Client: The surface in question is a patch on the ribonuclease toxin immunity protein CdiI from Bacillaceae, made of strand residues and the loops beside them. Here is the target sequence: MDFKKLNERSNDYIIDLYFEYIGKINFLTALEEFSHGSGFGILDAGCEFAQNFKNWEDGYFGDNGVQILFSPPLVEQDESFVINADDFFRGIERAITRFGFNHLQCEEHLKHIREKVK
The starting binder is a 67-residue minibinder: NEDPVSPEIREKIKKRAKEILLERFGVISNWDVRQLVREASRQYVRNGGGDPIEALEEVVIAEYGPQ
What does it cover?

Consultant: Two neighboring areas. One is a strand region, target Phe40 to Glu48 with Leu69 nearby, where the binder's Trp31 lies. The other is an acidic loop, target Trp56, Glu57 and Asp58, faced by binder residues Pro4, Arg10 and Arg42. Binder Ser29 and Asn30 hold on to target Leu43, while Arg34 and Arg38 pair with target Glu48. The structures and the rankings discussed here are all computed, not measured, so whether any of these designs really binds is unknown.

Client: Start with Glu63 to Arg, in the binder's third helix. What does Glu63 do?

Consultant: It has no steady contact with the target. The mutant is predicted to bind about as well as the baseline, so the starting design stays. Arg63 doesn't reach the target either, which fits a neutral result.

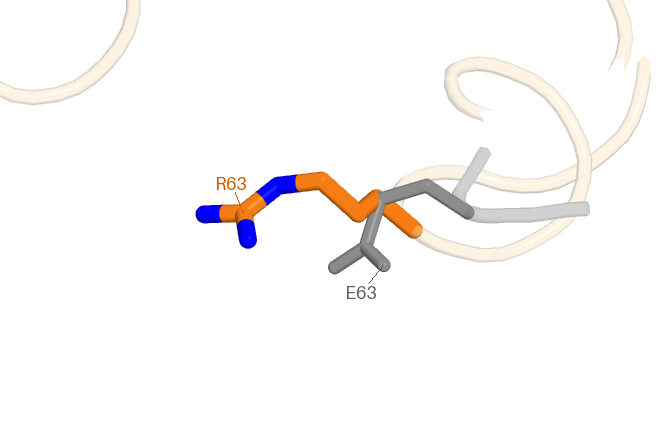
Glu63 to Arg, old side chain in gray and new one in orange; no target residue, which would be blue, is close enough to be drawn. These views use one predicted model apiece and draw its polar contacts as dashes; the description keeps to bonds found in a majority of the models.

Client: Next is Asp3 to Asn, in the loop before the first helix.

Consultant: Asp3 only grazes target Trp56, with acidic Glu57 and Asp58 close by in the chain. This mutant is expected to be a stronger binder, and it becomes the baseline. Asn3 now rests against Trp56, and elsewhere binder Gln35 gains a hydrogen bond to target Glu48. A likely reason is that the substitution removes a negative charge from an acidic neighborhood.

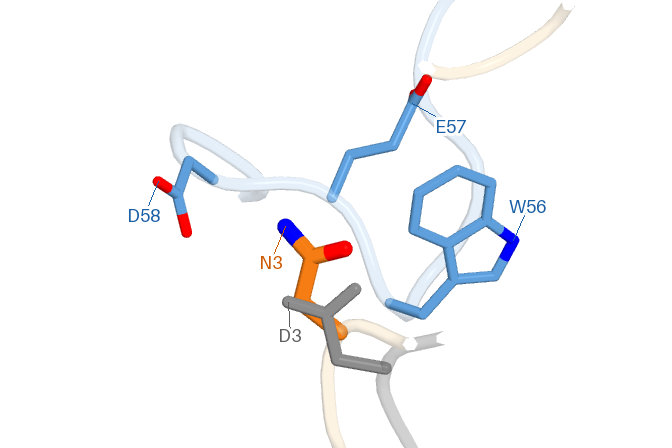
Asp3 to Asn, with target Trp56, Glu57 and Asp58.

Client: With Asn3 in place, consider Gln43 to Glu on the second helix.

Consultant: Gln43 makes no steady contact, and neither does Glu43. Predicted binding is essentially unchanged, so the baseline stands. The model does lose the salt bridge between binder Arg34 and target Glu48, yet the ranking hardly moves; the contacts don't explain why.

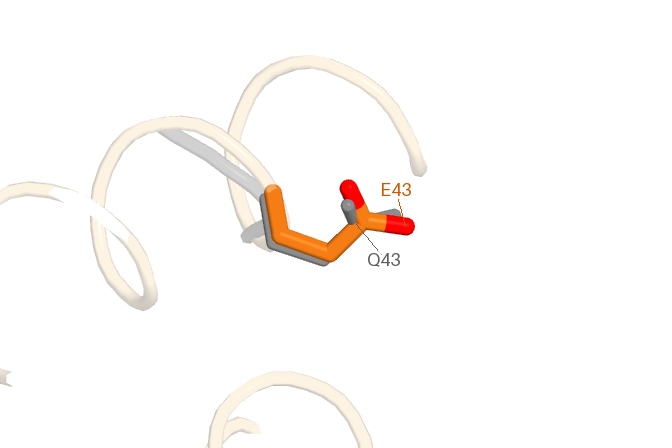
Gln43 to Glu; no target residue is close enough to be drawn.

Client: What about Arg34 itself, changed to Tyr?

Consultant: Arg34, on the second helix, forms a salt bridge with target Glu48 and also lies against Leu69. The substitution is predicted to impair binding, and the baseline is kept. Tyr34 still touches both residues, but it has no positive charge to pair with Glu48, which probably accounts for at least part of the loss.

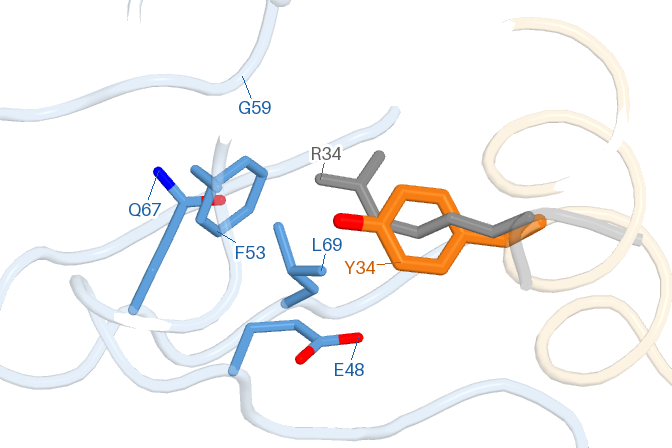
Arg34 to Tyr, with target Glu48, Phe53, Gly59, Gln67 and Leu69.

Client: Ser29 to Trp, in the loop just ahead of the second helix?

Consultant: The Ser29 side chain hydrogen-bonds to the backbone of target Leu43 and touches that residue. With Trp, the modelled interaction gets weaker, so Ser29 remains. Trp29 covers Leu43 and Asp44, but the hydrogen bond is gone. The extra aromatic surface apparently doesn't make up for it.

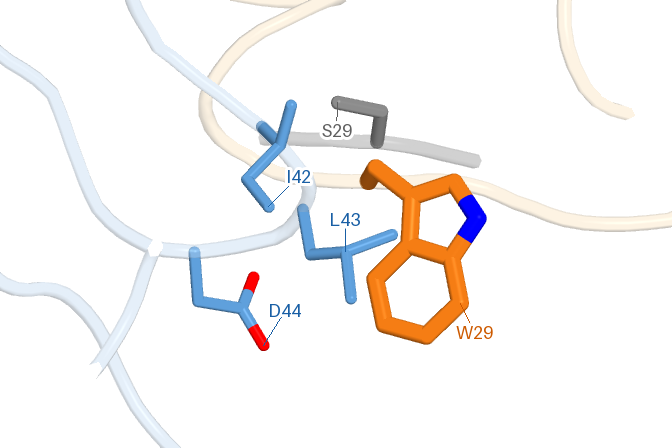
Ser29 to Trp, with target Ile42, Leu43 and Asp44.

Client: Pro4 to Tyr puts an aromatic ring near the loop.

Consultant: Pro4 sits in the binder's first loop, against target Trp56. The mutant is expected to be a weaker binder and is not carried forward. Tyr4 keeps no steady contact with the target, and binder Asn1 also loses its touch on target Asn55. The lost contact with Trp56 is the plainest explanation.

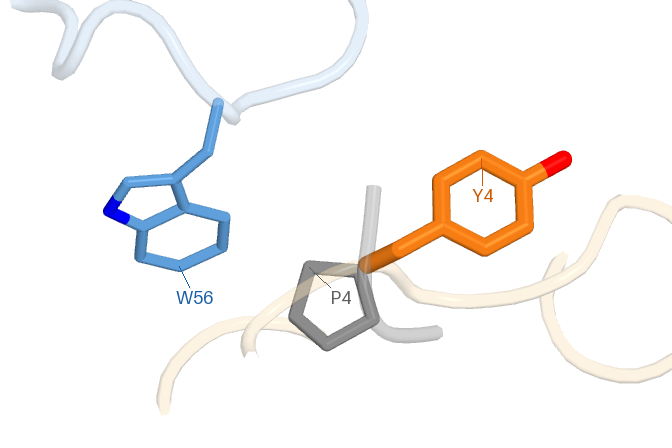
Pro4 to Tyr, with target Trp56.

Client: Return to Ser29, this time to Asn, which is polar and much smaller than Trp.

Consultant: The same hydrogen bond to Leu43 is at stake. Ser29 to Asn is computed to be strongly unfavorable, and the baseline is unchanged. Asn29 keeps both the hydrogen bond and the contact with Leu43, but next to it binder Asn30 loses its backbone pairing with Leu43. The larger side chain may disturb its neighbor, though size alone can't explain why Asn ranks so poorly.

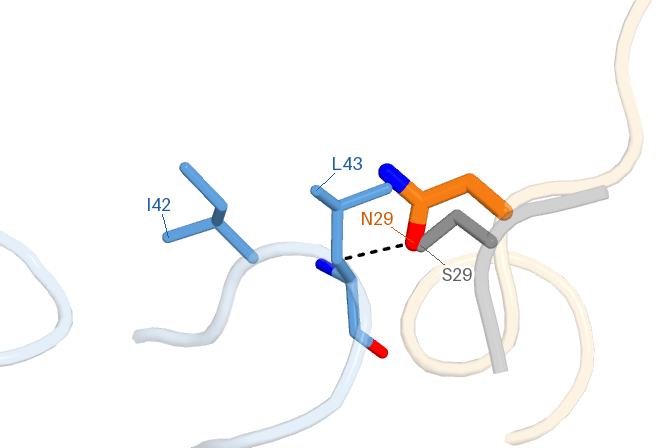
Ser29 to Asn, with target Ile42 and Leu43.

Client: Gln35 to Lys, on the second helix, would place a positive charge near target Glu48.

Consultant: Gln35 already hydrogen-bonds to that glutamate. Even so, the substitution is predicted to impair binding, and Gln35 is retained. Lys35 finds no steady contact, and Arg34 no longer lies against Glu48, although binder Trp31 gains a touch on target Gly39. The lost hydrogen bond is a reasonable cause; a favorable charge seems to count for little if it isn't used.

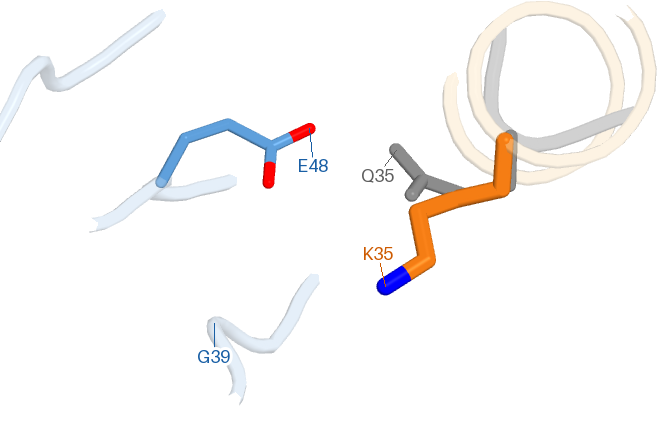
Gln35 to Lys, with target Gly39 and Glu48.

Client: Arg38 to Asn, one turn further along that helix?

Consultant: Arg38 forms a salt bridge with target Glu48 and rests against Phe53 and Glu57. The mutant is computed to be favorable, so the baseline now carries both Asn3 and Asn38. Asn38 hydrogen-bonds to Glu48 but gives up the other contacts. On paper that is a loss, so the contacts don't explain the gain. One possibility is that a second arginine beside Glu48 adds little when Arg34 is already there.

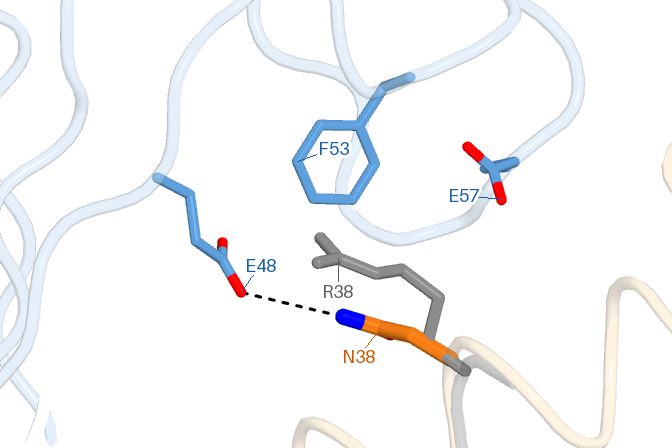
Arg38 to Asn, with target Glu48, Phe53 and Glu57.

Client: Does the same exchange, Arg to Asn, work at position 42?

Consultant: Arg42, also on the second helix, does more: it has a salt bridge with target Glu57 and a hydrogen bond to the backbone of Asn52. Here the modelled interaction gets much weaker, and Arg42 stays. Asn42 manages only a hydrogen bond to Glu57. Losing the charge and the reach to Asn52 probably explains much of the drop.

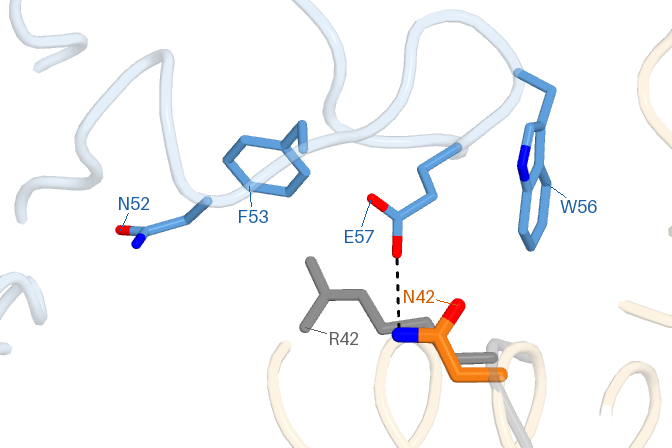
Arg42 to Asn, with target Asn52, Phe53, Trp56 and Glu57.

Client: Glu2 to Gln, near the start of the chain, removes a negative charge.

Consultant: Glu2 only brushes target Trp56, and Gln2 does the same. The two are predicted to be about equal, so the baseline holds. A residue this loosely engaged probably has little influence.

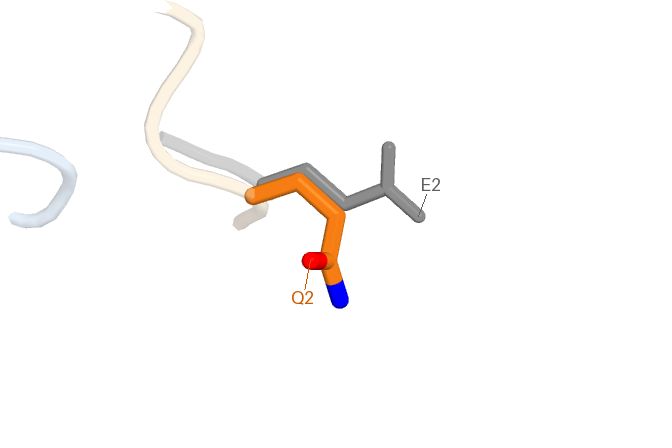
Glu2 to Gln; no target residue is close enough to be drawn.

Client: Gln35 to Asn keeps the amide and shortens the side chain. Is that enough to hold target Glu48?

Consultant: Not in the model. The mutant is expected to be a weaker binder, and Gln35 is kept. Asn35 has no steady contact with the target, so the hydrogen bond to Glu48 disappears, as it does with Lys. The shorter side chain probably falls short.

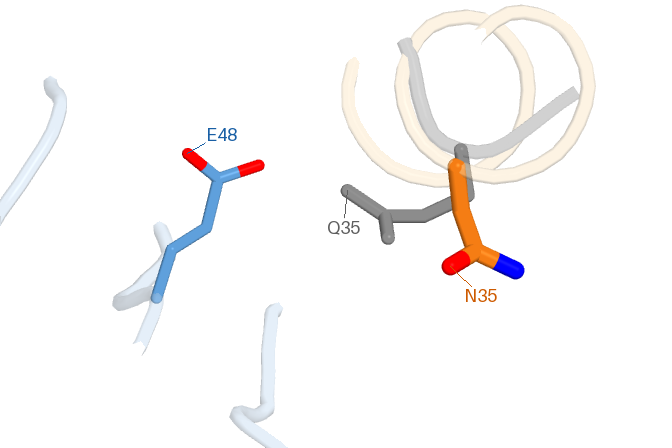
Gln35 to Asn, with target Glu48.

Client: Now the first helix, with Arg10 to Tyr.

Consultant: Arg10 makes a salt bridge with target Asp58. Replacing it is predicted to impair binding severely, and the baseline is unchanged. Tyr10 hardly meets Asp58, and Asn38 also loses its hydrogen bond to Glu48. The missing positive charge is the likeliest cause.

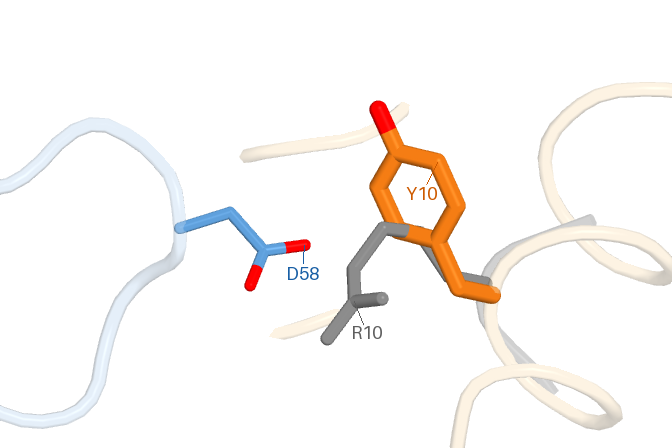
Arg10 to Tyr, with target Asp58.

Client: Glu63 to Arg again, now that the baseline has Asn3 and Asn38?

Consultant: Neither side chain has a steady target contact, as in the starting design. This time, however, the substitution is computed to be unfavorable, and Glu63 stays. Nothing at the interface accounts for the difference.

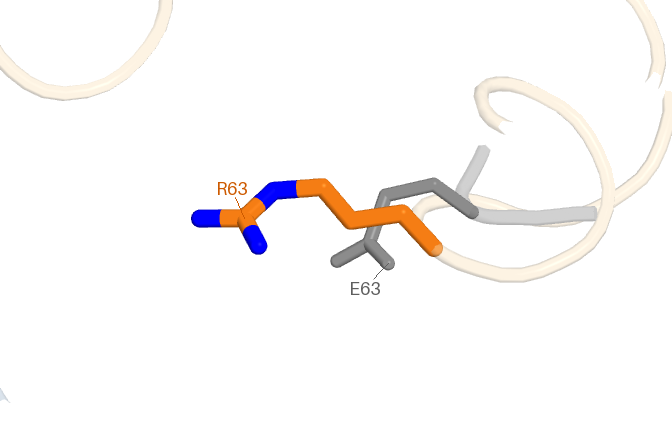
Glu63 to Arg in the newer baseline; no target residue is close enough to be drawn.

Client: And Arg10 to Asp, which reverses the charge facing target Asp58?

Consultant: The salt bridge goes, and the mutant is expected to be a weaker binder, so Arg10 remains. Asp10 sits near Asp58 with the same negative charge, and repulsion is a fair inference. Still, the predicted loss is smaller than with Tyr, so charge isn't the whole story.

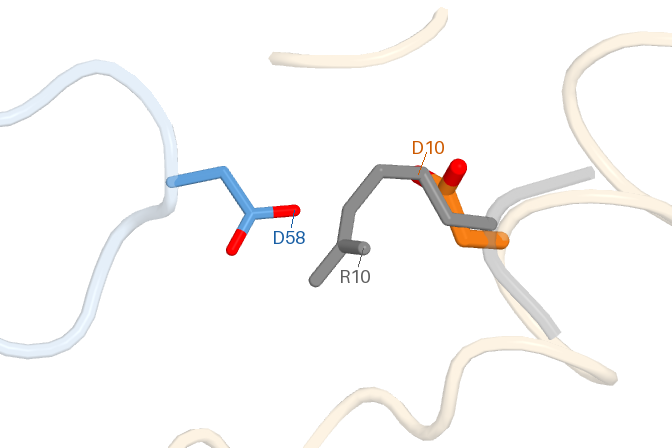
Arg10 to Asp, with target Asp58.

Client: Ser41 to Tyr, on the second helix, offers target Trp56 a larger partner.

Consultant: Ser41 barely meets Trp56, whereas Tyr41 lies firmly against it. Yet the modelled interaction gets much weaker, and Ser41 is kept. Asn3 loses its own place against Trp56, so the bulky ring may be crowding out a contact that was already there.

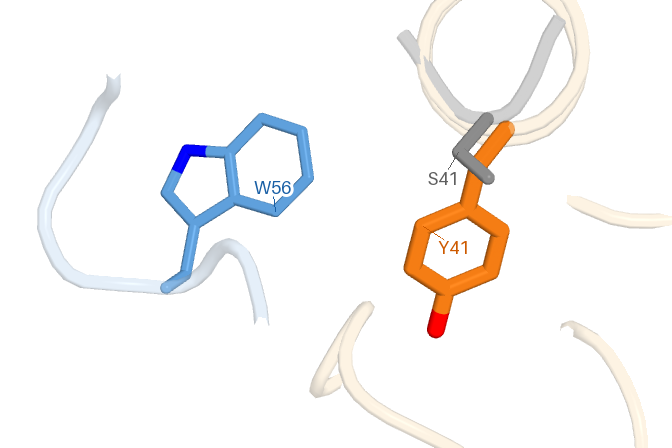
Ser41 to Tyr, with target Trp56.

Client: Arg42 to Tyr, then, trading charge for an aromatic ring?

Consultant: The salt bridge with Glu57 and the hydrogen bond to the Asn52 backbone are again at risk. The substitution is computed to be highly unfavorable, and Arg42 stays. Tyr42 moves onto target Lys54 and Trp56 and keeps neither link. As with Asn42, the lost positive charge is a likely factor.

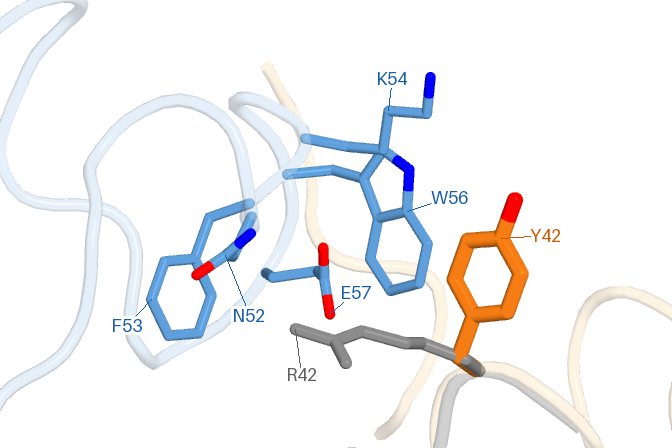
Arg42 to Tyr, with target Asn52, Phe53, Lys54, Trp56 and Glu57.

Client: Asn3 to Arg would add a positive charge beside the acidic loop.

Consultant: Asn3 rests against target Trp56 and hydrogen-bonds to its backbone. No real change in binding is predicted, so Asn3 stays. Arg3 gives up those contacts and only skims Asp58; its charge may offset the loss.

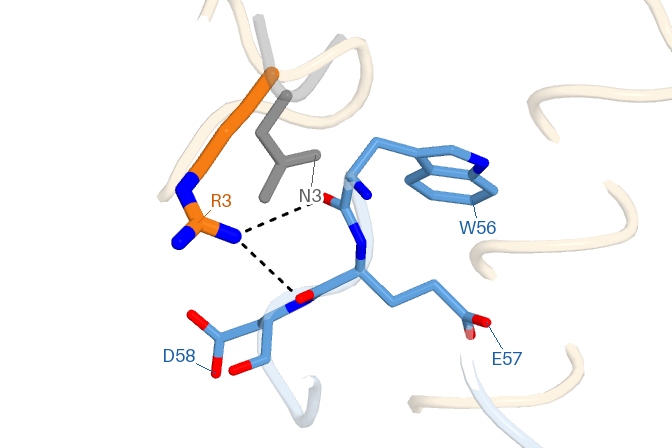
Asn3 to Arg, with target Trp56, Glu57 and Asp58.

Client: Lastly, Trp31 to Ile, on the second helix.

Consultant: Trp31 spreads over target Phe40, Gly41, Ile42, Gly46, Cys47 and Glu48, and bonds to the backbone of Gly41 and Leu43. With Ile the mutant is expected to be a far weaker binder, and the baseline stands. The model no longer settles on a reliable placement for the binder, so individual contacts can't be read. Ile is much smaller and has no aromatic ring, which probably leaves the strand region poorly covered.

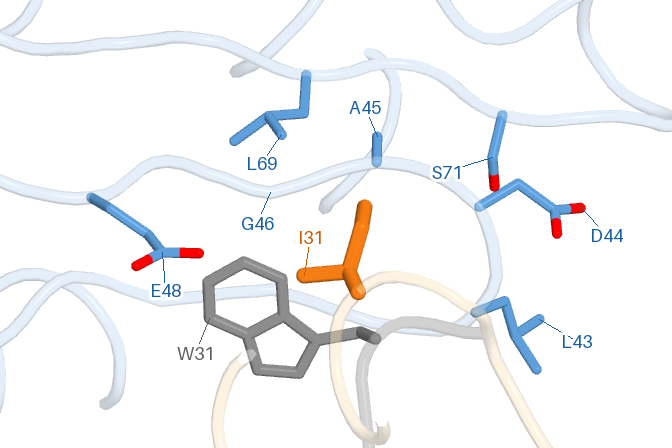
Trp31 to Ile, with target Leu43, Asp44, Ala45, Gly46, Glu48, Leu69 and Ser71.

Client: Which design comes out on top?

Consultant: The baseline with Asp3 to Asn and Arg38 to Asn, which is predicted to bind far better than the starting design: NENPVSPEIREKIKKRAKEILLERFGVISNWDVRQLVNEASRQYVRNGGGDPIEALEEVVIAEYGPQ

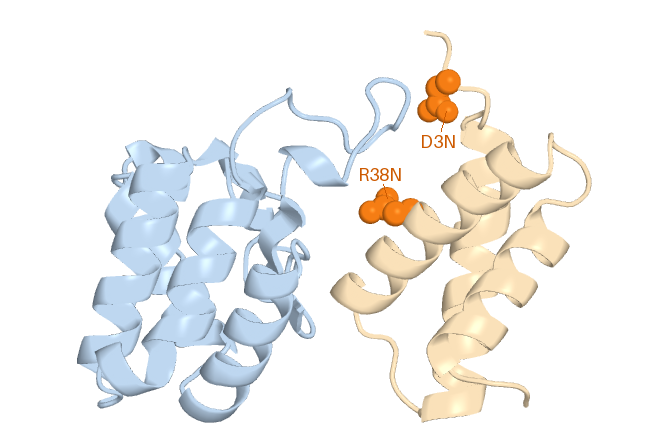
The whole final complex, target in pale blue and binder in pale orange, with the side chains that differ from the start as orange spheres.

Client: So what does this target want from a binder?

Consultant: The predictions favor a large aromatic residue, Trp31, over the strand region, and arginines at 10, 34 and 42 to meet target Asp58, Glu48 and Glu57. Every replacement tried at those four positions is predicted to weaken binding. Position 35 favors a side chain that is both polar and long enough to hydrogen-bond to Glu48, as Gln is and Asn apparently isn't. Position 29 favors small Ser, and position 4 favors Pro against Trp56. Asn30 and Val45 also touch the target, but they are untested.

Near the acidic loop, position 3 does better without a negative charge: Asn and Arg rank alike, both on the favorable side of Asp. More positive charge is not a general remedy, since Arg38 to Asn is favorable and Lys35 is not. The predictions also advise against adding bulk at 29 or 41, even where it gains contact. Positions 2 and 43 tolerate the one change tried at each, while 63 gives a mixed answer that the interface doesn't explain.